# Substitutions in a helical minibinder against a Burkholderiales cupin

A tyrosine on a β-strand marks this site on a cupin from Burkholderiales. Beside it lie a largely nonpolar sheet surface, several charged side chains and a loop bearing phenylalanine and proline. The starting design was a 74-residue minibinder that laid two helices across this surface. All structures and binding effects described here were computed, not measured in a laboratory.

Target sequence: MSRPASIGAGLVALALAGCAAPQASGIVRTPVLRAAASFPNTEAVVMRVELAAGARAGRHSHPGDEIGYVLEGEGQLLIDGAAPRTVRAGEAFVIPAGIVHDAHNPGTATMRLVGVYMVEQGKPLATPAK

Starting binder sequence: SELLEEQKRRLANFRRFMRRLREVEAEIVEELREKGRPGTAETFKEFMVGVMAYLRAWERMGERLVEELEEAEA

The two are predicted to dock like this:
């Protein structure tokens, strides 16, 4: 069991949800990196996210922390329990595990972000909320 | 033991992920600079210092688990 390819078999144990299949509602999520974390039952995910003009991500939560950064454009973060926050290119934000939030791009340009997630393995990365 | 070897593999895999993430960081920095956004590239590098510190904390948890398993088998 010493083949390098076999050792790397743990690289992509989980299928990337809808790789190349964007949501029809103007949000595109592109996985960049994924790996099981060094702590049991946890995985790390790095995601590029594009939010088209006028689009919303939809209310949801993650089974772990999200650390985000705006690469381009701007939009609103709508975190339950907090006032709406405008985030612009160059700014970062944190969404704690389980906190319901949404993102809205009310502008006319595409908003581009990087998200880093440390989440429970085996659960959906995002769970819709009411 | 199988448990210890599994946890060692998880730790090694996570360290590899962190190394690959540094490569992705460099690619994004270069992308931002090529688009004429050097200020954003610099704040992105600052953001990534925080991300790496956060991930380092998770790495240390994995190191502790391996150490505890090694002590239990000693």

Each step altered the current lead, initially the starting design, and was compared with it.

## Step 1: F17H, I28V and F44L

Together, F17H, I28V and F44L were a large predicted loss for binding. Binder Phe17, on helix 1, had covered target Leu33, Arg34, Ala35, Ala44 and Val46, while Ile28 grazed target Arg48, Leu71 and Val114. Phe44, on helix 2, had rested against target Tyr69 and Leu71, with a backbone hydrogen bond to Tyr69. The variant could not be placed reliably. Each replacement shrank a nonpolar side chain, which may have loosened both helices, but the separate effects were unresolved.

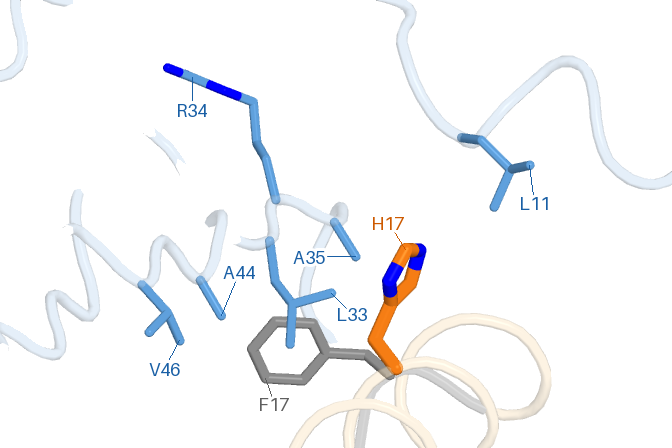
F17H near target Leu33, Ala35, Ala44 and Val46, with the variant overlaid on the earlier pose (old side chain gray, new orange, target residues blue). Only one of the repeated predictions is pictured each time, with dashes for its possible hydrogen bonds; only those that persist from model to model count as bonds in the text.

## Step 2: I28K and F47N

The predicted effect of I28K with F47N on affinity was strongly detrimental. Phe47, on binder helix 2, had lain over target Ile67, Gly68, Tyr69 and Ala92, and no dependable pose remained. Asparagine was probably too small and polar for that patch, and Lys28 may have brought a positive charge near target Arg48.

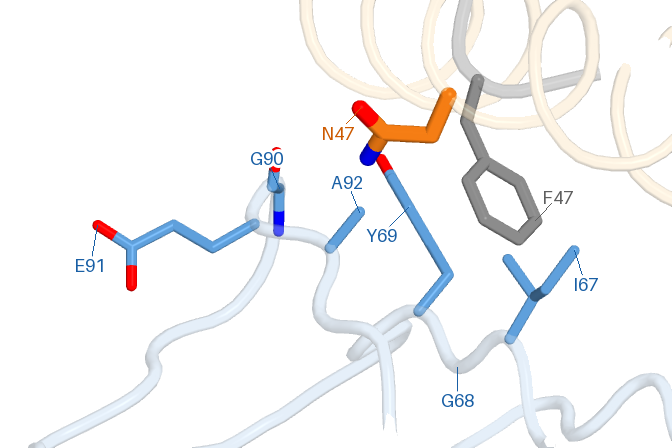
F47N near target Ile67, Gly68, Tyr69 and Ala92, with the variant overlaid on the earlier pose.

## Step 3: F17P

Upon F17P, the complex was predicted to form far less readily. The model found no convincing arrangement once the ring over target Leu33, Ala35 and Val46 was gone. Proline also lacks the amide hydrogen needed within a helix, so lost packing and a distorted helix 1 were both plausible causes.

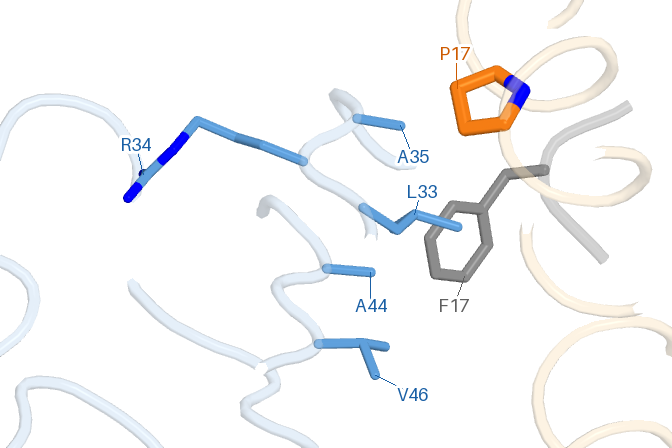
F17P with target Leu33, Arg34, Ala35, Ala44 and Val46.

## Step 4: F17V

The F17V variant was dropped, as it was predicted to bind much worse. Its position on the target was uncertain, even though valine kept the site nonpolar. Hydrophobicity alone thus seemed insufficient: a short, branched side chain probably could not span the surface from target Leu33 to Ala44.

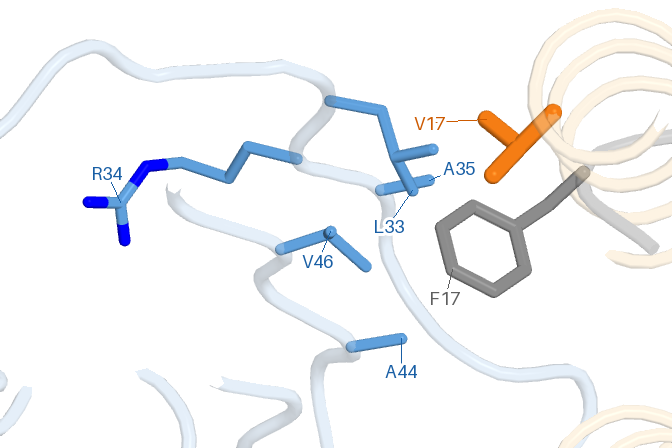
F17V with target Leu33, Ala35, Ala44 and Val46.

## Step 5: N13W, F17I and W58L

The combination of N13W, F17I and W58L was a large loss for modelled binding. Binder Asn13 had made no persistent contact, whereas Trp58, on helix 2, had met target Phe39, Thr42 and Met118 and hydrogen-bonded to the Ser38 backbone. No reliable complex emerged. Leucine has no side-chain donor to replace that of tryptophan, and isoleucine may have shared valine's limited reach, although neither was tested alone.

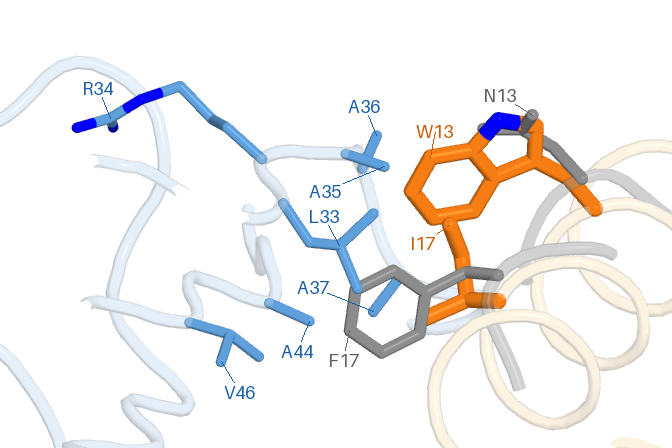
F17I and N13W beside target Leu33 to Ala37, Ala44 and Val46.

## Step 6: R10H and F17R

For R10H with F17R, the computed effect on affinity was severely detrimental. Arg10, on binder helix 1, had lain along loop residues Ser38 and Pro40 of the target, and the variant had no well-defined pose. Histidine shortened the reach toward that loop, while Arg17 presumably placed a charge on the nonpolar patch formerly covered by phenylalanine.

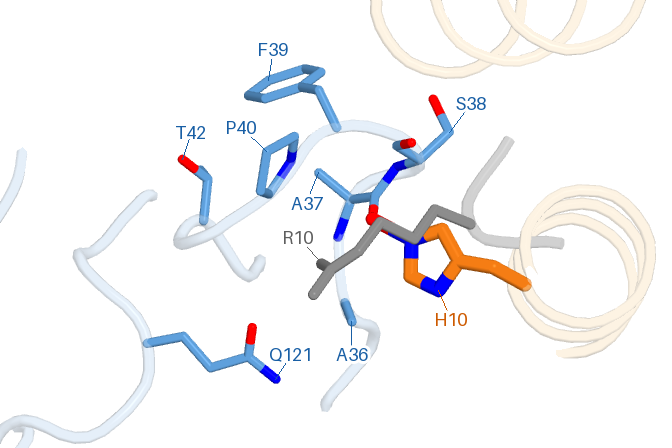
R10H beside target Ala36 to Pro40, Thr42 and Gln121.

## Step 7: L11Y, F47I and L65F

With L11Y, F47I and L65F, the complex was expected to form much less readily. Binder Ile47 retained target Tyr69 and Ala92 but lost Ile67 and Gly68. Tyr11 only brushed target Ser38, as leucine had, and Phe65 kept the contact with target Pro40.

Elsewhere, binder Phe44 gained target Val114 and Val51 gained target Ile67, but Trp58 lost its hydrogen bond to the Ser38 backbone. That loss and the reduced coverage at position 47 may have outweighed the additions.

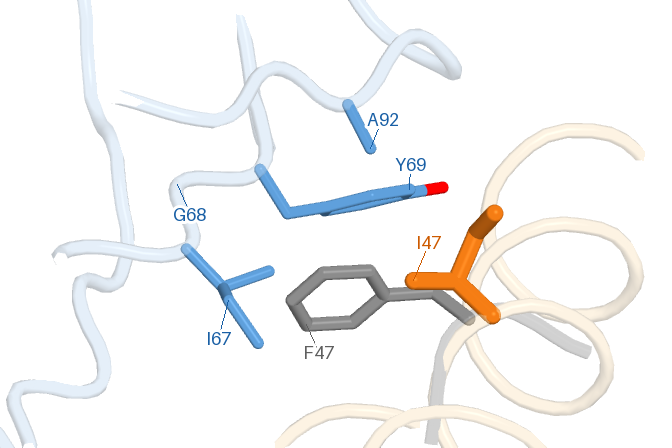
F47I with target Ile67, Gly68, Tyr69 and Ala92.

## Step 8: Y54W and L55F

The variant carrying Y54W and L55F was predicted to bind better and became the current lead. On binder helix 2, Tyr54 had contacted target Ile67 and Met118; tryptophan kept these and added Asp65, Val116 and Tyr117. Leu55 had only skimmed target Met118, whereas phenylalanine settled against Ala44, Val116 and Met118.

Binder Phe47 also gained target Val116, and Leu65 gained Phe39. The larger rings probably covered the sheet more fully, though their contributions could not be separated.

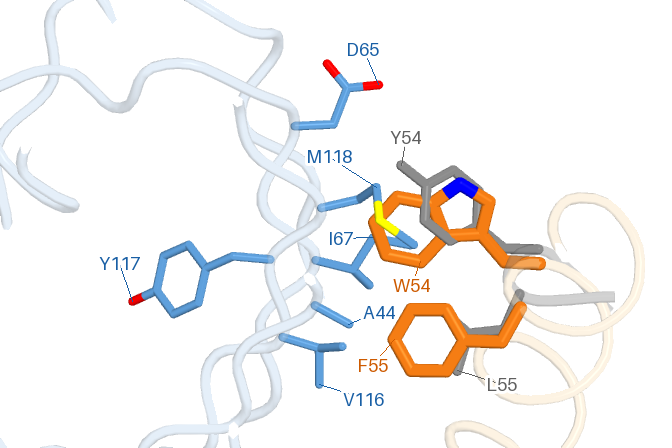
Y54W and L55F with target Ala44, Asp65, Ile67, Val116, Tyr117 and Met118.

## Step 9: L11D and F44P

L11D with F44P was a major predicted loss for binding. Binder Leu11 had been peripheral, just reaching target Ser38, but Phe44 had engaged target Tyr69 and Leu71. The variant could not be docked with confidence. Proline, which removed the ring and could disturb helix 2, was the likelier cause, although the new charge at position 11 was not excluded.

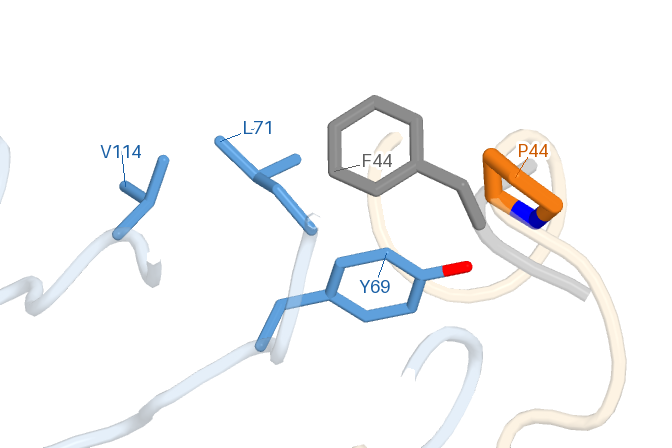
F44P with target Tyr69, Leu71 and Val114.

## Step 10: F14L and R20V

The expected effect of F14L with R20V on affinity was strongly detrimental. On binder helix 1, Phe14 had contacted target Ala37, Ser38 and Met118, and Arg20 had leaned on target Leu33. No trustworthy pose was obtained. Leucine may have underfilled the space between loop and sheet, and β-branched valine is poorly suited to helices.

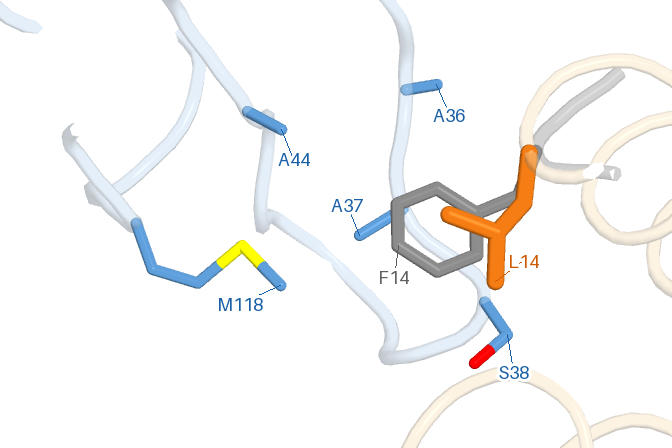
F14L with target Ala36, Ala37, Ser38, Ala44 and Met118.

## Step 11: R20A, W54Y and F55L

Upon R20A, W54Y and F55L, the complex was predicted to form more readily, and this variant became the current lead. Binder Ala20 kept the contact with target Leu33. The restored Tyr54 met only target Ile67 and Met118, and Leu55 only Met118. Binder Phe47 lost target Val116, while Gln7 gained a hydrogen bond to the target Ser38 backbone.

Because the reversions undid step 8, this design differed from the start by R20A alone, so that substitution accounted for its advantage over the start. Alanine may have helped by favoring the helix and removing a flexible, charged side chain beside Leu33. Broader contact at positions 54 and 55 was not required.

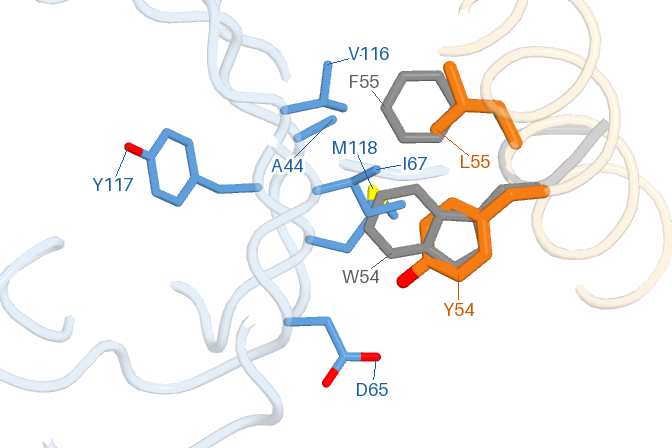
W54Y and F55L with target Ala44, Asp65, Ile67, Val116, Tyr117 and Met118.

## Step 12: L65R

The L65R variant was retained as the current lead, with better predicted binding. Leu65, late in binder helix 2, had rested on target Phe39 and Pro40, whereas arginine only grazed Pro40. Meanwhile, binder Tyr54 gained a hydrogen bond to target Asp65. A polar side chain may suit this edge of the interface, but the reduced local contact did not itself explain the gain.

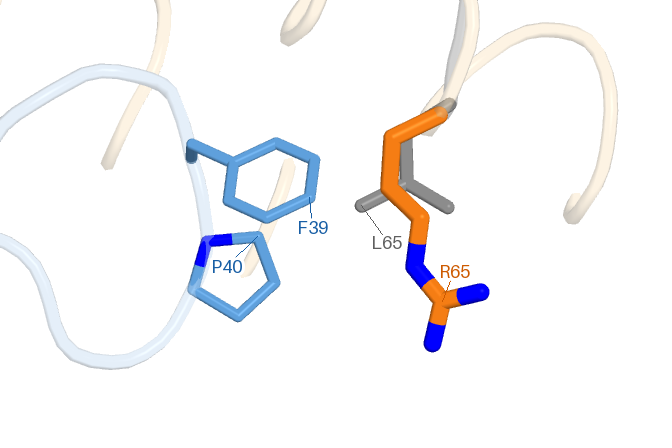
L65R beside target Phe39 and Pro40.

## Step 13: I28T and F44K

I28T together with F44K was a large loss for computed binding. Binder Ile28 had lightly touched target Arg48 and Leu71, next to the contact of Phe44 with Tyr69 and Leu71. The variant had no reliable placement. Both replacements made this region more polar, and lysine, like leucine and proline before it, lacked the ring that probably suited position 44. That position was never changed alone, however.

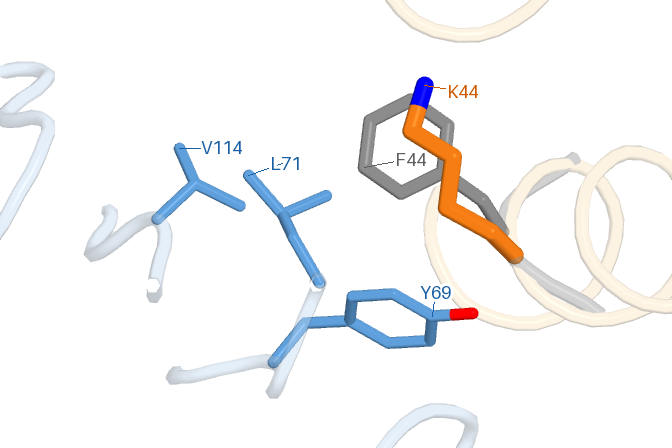
F44K near target Tyr69, Leu71 and Val114, with the variant overlaid on the earlier pose.

## Step 14: E5R, K8R and E30A

Essentially no effect on affinity was expected from E5R, K8R and E30A, and the lead was unchanged. These positions on binder helix 1 made no sustained target contact before or after, which probably explained why a more positive net charge was tolerated.

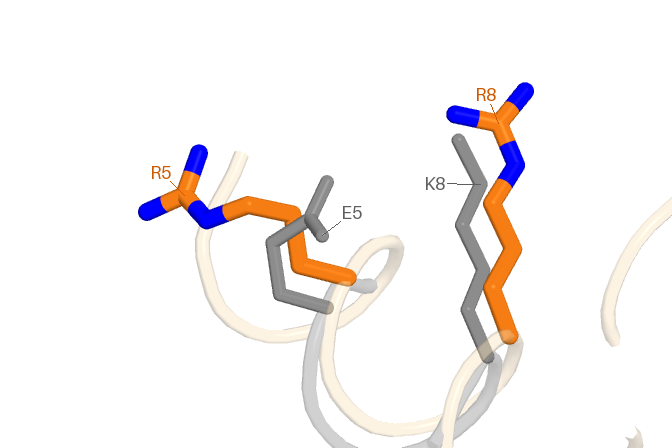
E5R and K8R, with no target residue close enough to be drawn.

## Step 15: E73D

Upon E73D, the complex was predicted to form about as readily, and the substitution was not carried forward. It shortened an acidic side chain near the binder's C-terminus, where neither residue consistently reached the target.

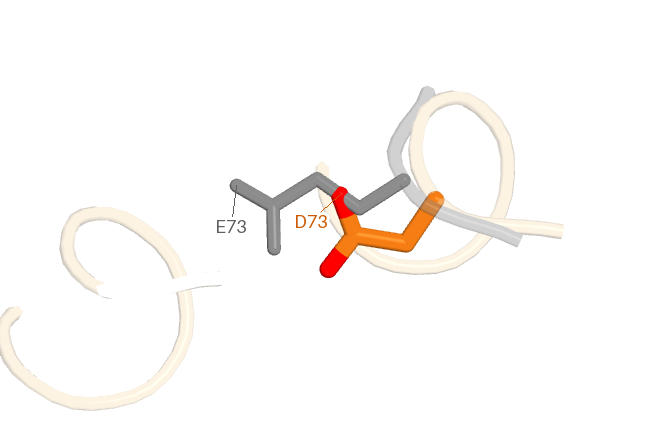
E73D, with no target residue near enough to show.

## Step 16: E68A

The E68A variant showed no clear gain or loss in modelled binding and was not adopted. Neither glutamate nor alanine at this position on binder helix 2 made lasting target contact, so the charge appeared dispensable.

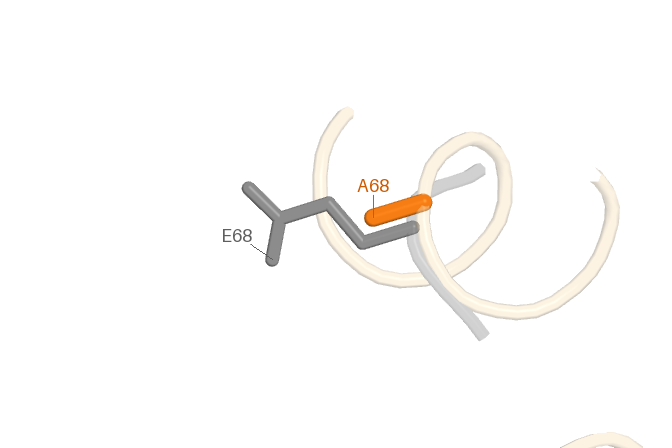
E68A, with no target residue in drawing range.

## Step 17: N13F

N13F was a large predicted loss for binding. In the current lead, Asn13 on binder helix 1 had brushed target Ala35 and Ala36. Phenylalanine instead made only marginal contact with target Leu11, and binder Arg10 lost its hydrogen bond to target Gln121. The bulky ring may have disturbed the fit near the loop, though these small changes did not fully explain so large a decline.

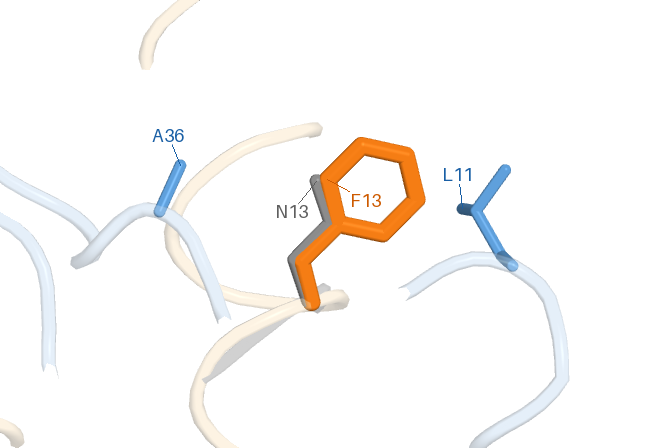
N13F with target Leu11 and Ala36, with the earlier binder overlaid on the new pose.

## The best design and what the target favors

The best design came from step 12 and differed from the start by R20A and L65R. It was predicted to bind far better than the starting design, with a confidently modelled interface.

Final binder sequence: SELLEEQKRRLANFRRFMRALREVEAEIVEELREKGRPGTAETFKEFMVGVMAYLRAWERMGERRVEELEEAEA

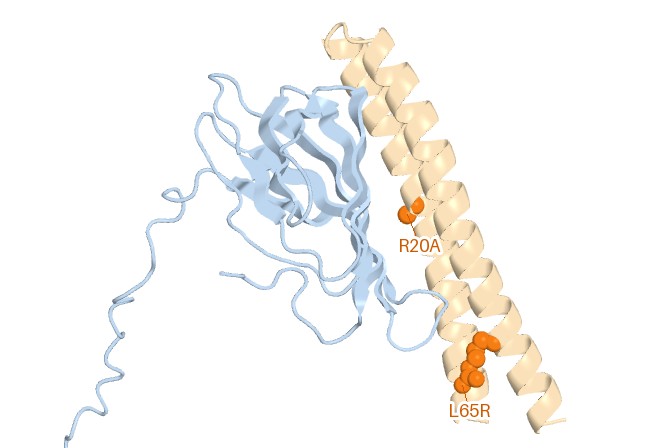
The whole final complex, with the target pale blue, the binder pale orange and the side chains that differ from the start as orange spheres.

The predictions favored aromatic binder residues over the sheet and adjoining loop. The evidence was firmest for Phe17, over target Leu33, Ala35, Ala44 and Val46. Support for Phe14 near target Met118, Phe44 and Phe47 around Tyr69, and Trp58 near Phe39 came from combined substitutions. Binder Leu21, Val24, Val51, Leu55 and Met61 completed the nonpolar surface.

Polar contacts bordered this core. Binder Arg10 hydrogen-bonded to target Gln121 and the backbone of Ala37, Phe39 and Thr42, while Thr43 bonded to target Tyr69 and Tyr54 to Asp65. Binder Glu31 and Lys35 formed salt bridges with target Arg48 and Glu72, respectively, although these positions were never varied and Lys35 also lay near the like charge of target Arg112.

At the margins, the predictions favored a small alanine at binder position 20 and arginine over leucine at 65, and were indifferent to the changes tried at 5, 8, 30, 68 and 73. They argued against bulky aromatics at position 13, proline within the binding helices, and smaller or charged replacements for the core aromatic residues.